User: The target is a VapC family toxin from a type II toxin-antitoxin system of an Actinomycetes bacterium. The site spans helices carrying A77, R80, A81, A84, T102 and L103, with neighbouring loops.

Target sequence: MRLLLDTHVAIWFFEDPGLLTNEAREVVEDSANVSYLSAASVWEWALKQALGRISTPTELDAGAVRAGFEELPVTWAHGRAAAALPALHGDPFDRILVAQATLEDLVLLTRDRRVAQYPIATMLA

Starting nanobody: QVQLQESGGGLVQAGGSLRLSCAVSGIIFSKAIMYWYRQAPGKQRELVAIIWTNGIRNYADSAKGRFTISRDNTKNTVYLQMDNLKPEDTAVYYCNALNSKGSYWGQGTQVTVSS

The predicted pose of the binder on its target:
Amino acid sequence: MRLLLDTHVAIWFFEDPGLLTNEAREVVEDSANVSYLSAASVWEWALKQALGRISTPTELDAGAVRAGFEELPVTWAHGRAAAALPALHGDPFDRILVAQATLEDLVLLTRDRRVAQYPIATMLA
Amino acid sequence: QVQLQESGGGLVQAGGSLRLSCAVSGIIFSKAIMYWYRQAPGKQRELVAIIWTNGIRNYADSAKGRFTISRDNTKNTVYLQMDNLKPEDTAVYYCNALNSKGSYWGQGTQVTVSS
Repeated sequence: MRLLLDTHVAIWFFEDPGLLTNEAREVVEDSANVSYLSAASVWEWALKQALGRISTPTELDAGAVRAGFEELPVTWAHGRAAAALPALHGDPFDRILVAQATLEDLVLLTRDRRVAQYPIATMLA
Repeated sequence: QVQLQESGGGLVQAGGSLRLSCAVSGIIFSKAIMYWYRQAPGKQRELVAIIWTNGIRNYADSAKGRFTISRDNTKNTVYLQMDNLKPEDTAVYYCNALNSKGSYWGQGTQVTVSS
């Protein structure tokens, strides 16, 4: 499987995997699968830290490197696709992740039921 | 080589209907988001409709209720059904495909709506 972890799922996996469903933790830990972390998630997390909204010192990109995740850059195609989504969800970070999962053929791991409403491959995390 | 070929344009009287087609080759059609745009003389190109890989559809306000976008992945074709046509719908209509590698455009098909 080719997996895309949303921002909070990635944080939970790095800080406390017990917060994930057993299914989600097992697929991320399975070496046969490839896990991706989006640059959009790094931006979201770093922005929240800079604004003082998050007290933990976790660096999301560093965690991804330690866990062997692949970097997923945001491309122009991802930006255009994110704009093409219906207005089911207003969060621009989540819209980018949905677009990336669609165009790059990834299974999006999320706990957000609003994101799961998009008809894309998702897994409850 | 990626090719997008529009067809189905022509002259129609106000209140009439047309169905545009766009045949796509050179990419995996089922993984592309498909768009219809139009450009009237002297105006900027504008979005008409979008259909996602999974069939989610979006429409510009000018198209809602009158136009229907659809796709047939077995024929690698996207369609635009245009009903209740008005003179202001007169434009060149362009098909556009978006995938992970980029964006691809057709040459366009002329639609002319007479009053």

How should I read the results?

Advisor: All structures and outcomes here come from computation, not from binding measurements. Each variant is compared with the parent sequence, the best design so far. Mutations are always in the nanobody, numbered sequentially rather than by an antibody scheme.

User: What does W52I/N58M do in CDR2?

Advisor: W52 packs against target A81, A84, L85 and T102, N58 touches P86, and both hydrogen-bond to the A84 backbone. Predicted binding is weaker. No reliable pose emerges, but losing the ring or the amide could explain the decline.

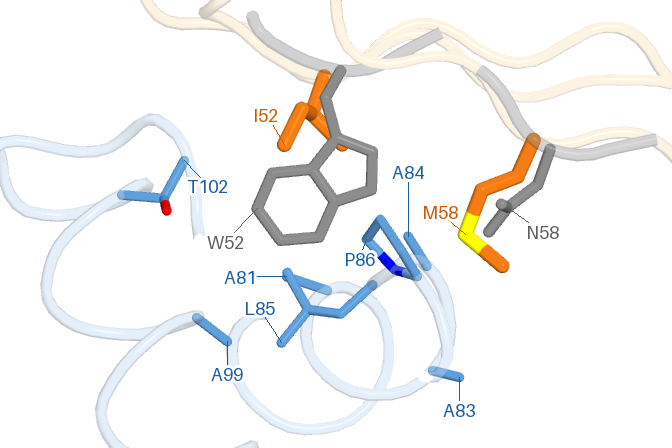
W52I/N58M near target A84, L85, P86 and T102, with old side chains gray, new ones orange and target residues blue. Only one of the repeated predictions is pictured each time, with dashes for its possible hydrogen bonds; the text goes by what most predictions agree on, which may be fewer bonds.

User: And I33Q/L98S?

Advisor: I33 in CDR1 touches target A81 and L103, while L98 in CDR3 covers A77, R80 and A81. The predicted effect is negative. The pose is uncertain, though polar replacements plausibly suit this largely nonpolar patch poorly.

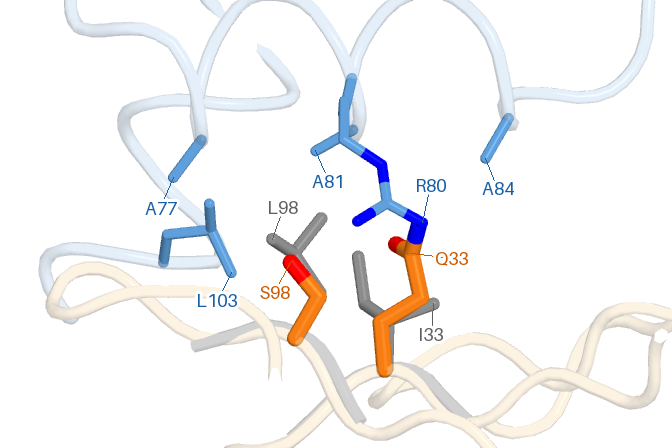
I33Q/L98S overlaid on the parent's pose, near target A77, R80, A81 and L103.

User: How about K31R/S100I?

Advisor: K31 in CDR1 forms a salt bridge with target D105, and S100 in CDR3 rests against L103. The pair is predicted to be deleterious. Arginine keeps the positive charge, but without a dependable pose the cause is unclear.

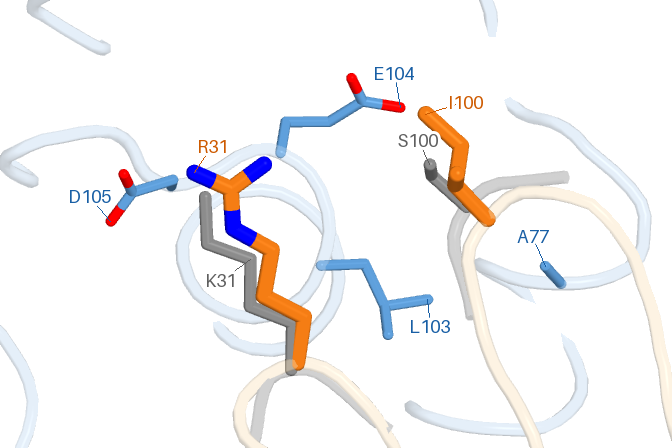
K31R/S100I beside target L103, E104 and D105.

User: What happens with I50E/I56A?

Advisor: In CDR2, I50 contacts target A84, and I56 contacts P86 and P119. Predicted binding weakens, and the placement is unreliable. Burying a charge against alanine could be costly, as could shortening the side chain that meets the prolines.

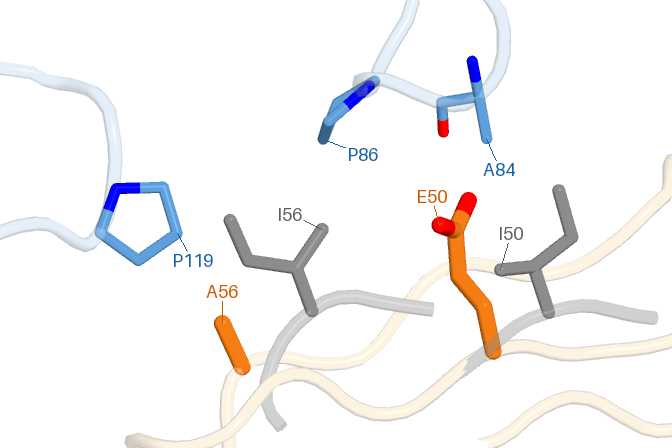
I50E/I56A near target A84, P86 and P119.

User: What about T53N/N54Y/N58K?

Advisor: T53 touches target T102. N54 and N58 lie against P119 and P86 and hydrogen-bond to the backbones of P119 and A84, respectively. The predicted effect is negative. No trustworthy pose results, so disrupted hydrogen bonding is only a possibility.

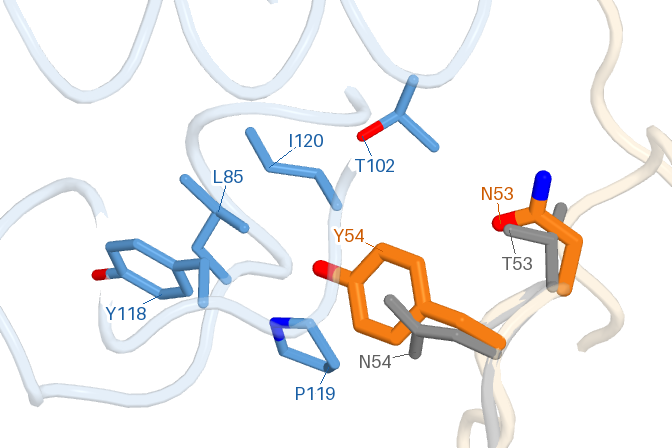
T53N/N54Y near target T102, P119 and I120.

User: How does Y35W/S100F fare?

Advisor: Y35 in CDR1 sits against target A84, and S100 against L103. This variant has weaker predicted binding. Either larger side chain might crowd the interface, though the structure is too uncertain to say.

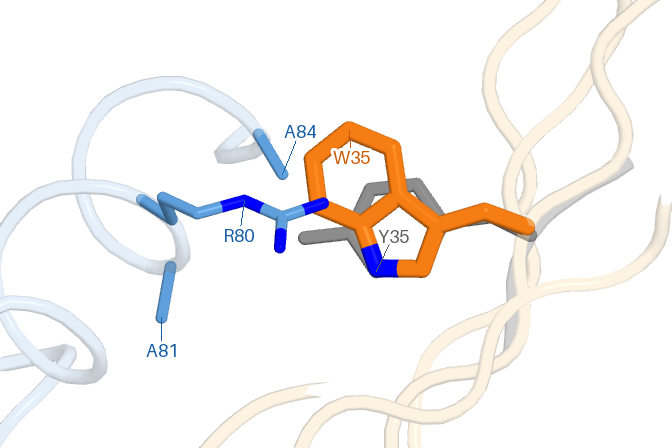
Y35W beside target R80, A81 and A84.

User: And I56M/S100K?

Advisor: I56 touches target P86 and P119, and S100 touches L103. Predicted binding is stronger, so this becomes the parent sequence. M56 keeps the prolines and also reaches Y118, while K100 lies against E104. Methionine's flexible reach may help, as may a positive charge near glutamate, although no salt bridge appears.

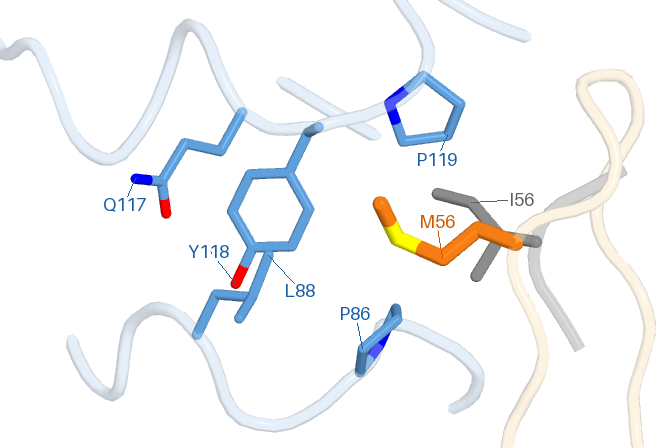
I56M near target P86, Y118 and P119.

User: What does N54Y/N58G do?

Advisor: In this parent, N54 packs against target P119, while N58 only grazes A84, L85 and P86. The pair is predicted to be deleterious. Y54 touches I120 as well as P119, but G58 has no stable contact. Glycine may loosen the loop, or tyrosine may fit poorly despite its reach.

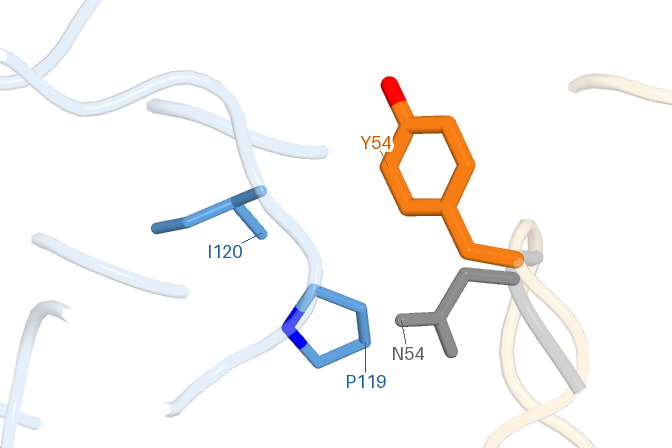
N54Y beside target P119 and I120.

User: How about Y35N/M56R?

Advisor: Y35 meets target A84, and M56 meets P86, Y118 and P119. Predicted binding is much weaker, with no credible pose. Removing a ring and placing a charge among the prolines could both spoil nonpolar packing.

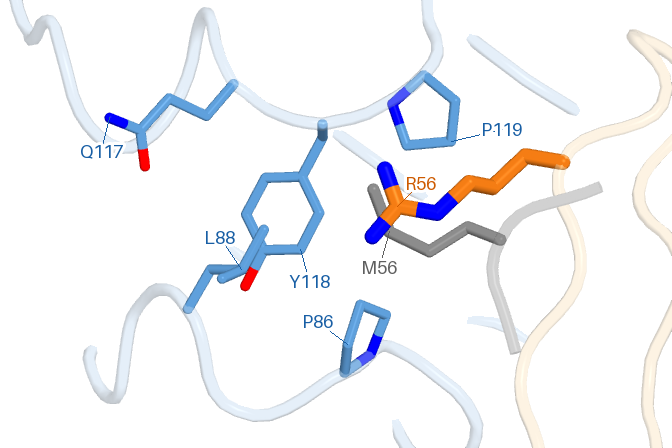
M56R near target P86, Y118 and P119.

User: And I33L/N96S/L98F?

Advisor: I33 touches target A81, N96 in CDR3 has no lasting contact in this parent, and L98 covers A77, R80 and A81. The predicted effect is strongly negative. The pose is unresolved, but since 33 and 98 stay hydrophobic, side-chain shape may matter too.

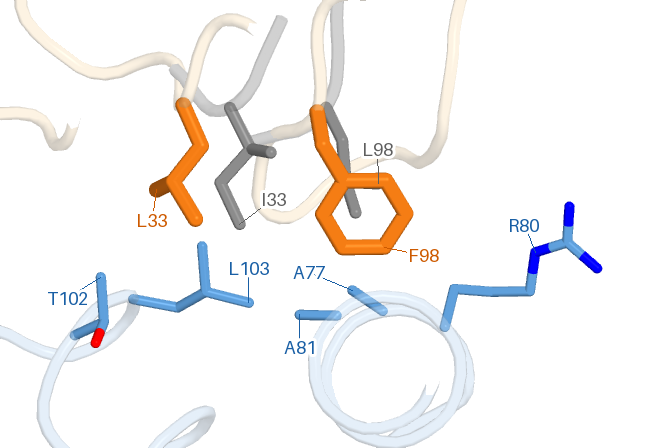
I33L/L98F near target A77, R80, A81 and L103.

User: What happens with N54V/S103G?

Advisor: N54 rests on target P119, and S103 in CDR3 hydrogen-bonds to R80. The pair is predicted to be neutral, so the parent stays. V54 still meets P119, G103 only brushes R80, and I33 loses its contact with A81. The serine's hydrogen bond seems dispensable, unless valine compensates.

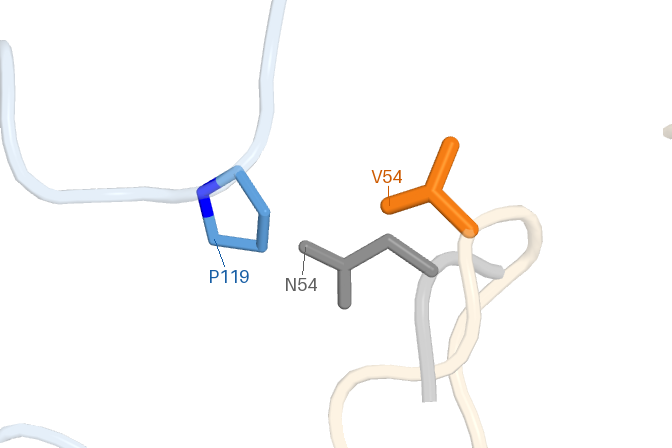
N54V beside target P119.

User: What about W52F/T53P?

Advisor: W52 contacts target A81, A84, L85 and T102 and hydrogen-bonds to the A84 backbone, while T53 skims T102. The predicted effect is positive, and both mutations carry forward. F52 packs against A84 and L85 without the hydrogen bond, and P53 still skims T102. These reduced contacts do not explain the gain, though proline may stiffen CDR2 while phenylalanine preserves an aromatic ring.

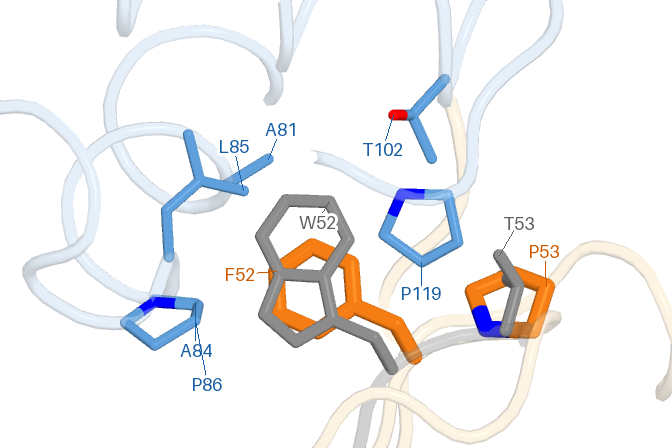
W52F/T53P near target A81, A84, L85 and T102.

User: How does N58I/N99G fare?

Advisor: N58 now hydrogen-bonds to the backbones of target A84 and L85 and touches P86. N99 in CDR3 lightly contacts A77 and L103. Predicted binding is far weaker, and no pose is convincing. Isoleucine cannot make those side-chain hydrogen bonds, and glycine could also unsettle CDR3.

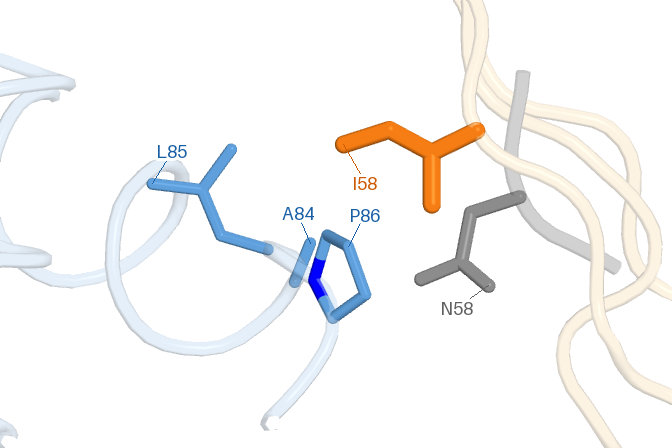
N58I near target A84, L85 and P86.

User: And I33V/S103R?

Advisor: I33 contacts target A81 and L103, and the nanobody's S103 hydrogen-bonds to R80. Predicted binding is essentially unchanged, and the parent is kept. V33 only grazes L103, R103 packs against R80 despite their like charges, and P53 settles onto T102. Packing gains may offset the losses.

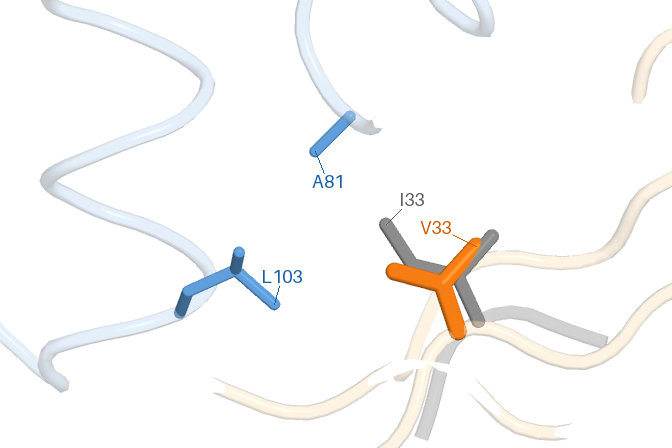
I33V beside target A81 and L103.

User: What does K31L/N54K/R57V do?

Advisor: K31 forms a salt bridge with target D105, N54 touches P119 and hydrogen-bonds to its backbone, and R57 in CDR2 brushes P86. The combination is predicted to be beneficial and becomes the parent sequence. L31 and K54 still pack against D105 and P119, without the polar bonds, and V57 brushes P86. I33 and P53 gain packing on T102, so closer seating may be responsible, but no single mutation can be credited.

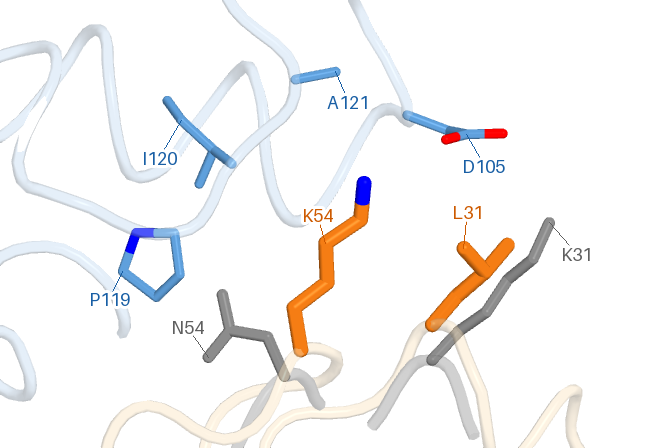
K31L/N54K near target D105 and P119.

User: How about Y35K/V57S?

Advisor: Y35 lies against target A84, and V57 makes slight contact with P86. The predicted effect is strongly negative. Neither K35 nor S57 holds a stable contact, and N58 loses its hydrogen bond to the A84 backbone. Tyrosine may help support the surrounding interface, though V57S could contribute.

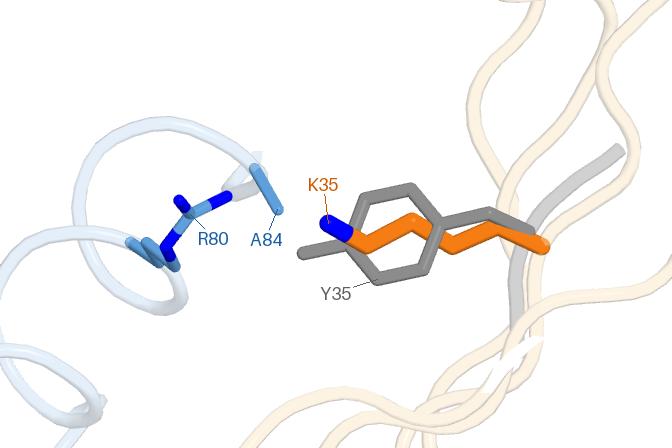
Y35K near target R80 and A84.

User: Which design is best overall?

Advisor: The one carrying K31L/W52F/T53P/N54K/I56M/R57V/S100K. Its predicted binding is much stronger than the starting nanobody's, with moderate confidence in the modelled interface.

Final sequence: QVQLQESGGGLVQAGGSLRLSCAVSGIIFSLAIMYWYRQAPGKQRELVAIIFPKGMVNYADSAKGRFTISRDNTKNTVYLQMDNLKPEDTAVYYCNALNKKGSYWGQGTQVTVSS

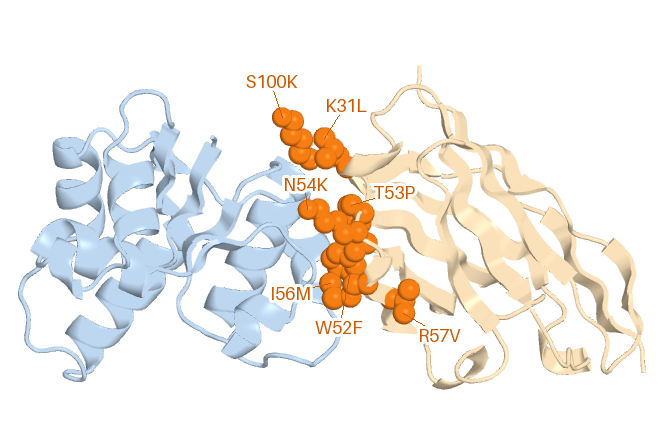
The final complex, with the target pale blue, the nanobody pale orange and side chains that differ from the start as orange spheres.

User: So what does this target want from a binder?

Advisor: The predictions favor well-fitted, mostly nonpolar packing. Y35, I50 and an aromatic F52 gather around target A84, with F52 extending to L85 and T102. L98 covers A77, R80 and A81, while a beta-branched hydrophobic residue at 33, preferably isoleucine, meets A81, T102 and L103. Flexible, uncharged M56 spans P86, Y118 and P119.

Among polar residues, the predictions favor N58, which hydrogen-bonds to the A84 backbone, and K100 beside target E104. P53 against T102, K54 against P119 and L31 against D105 complete the interface. The salt bridge to D105 and the hydrogen bond from the nanobody's S103 appear optional.

The predictions argue against replacing Y35, N58 or L98, putting charge at 50 or 56, using tyrosine at 54, or placing large hydrophobic residues at 100. Every variant combines mutations, so these preferences for individual positions remain inferences.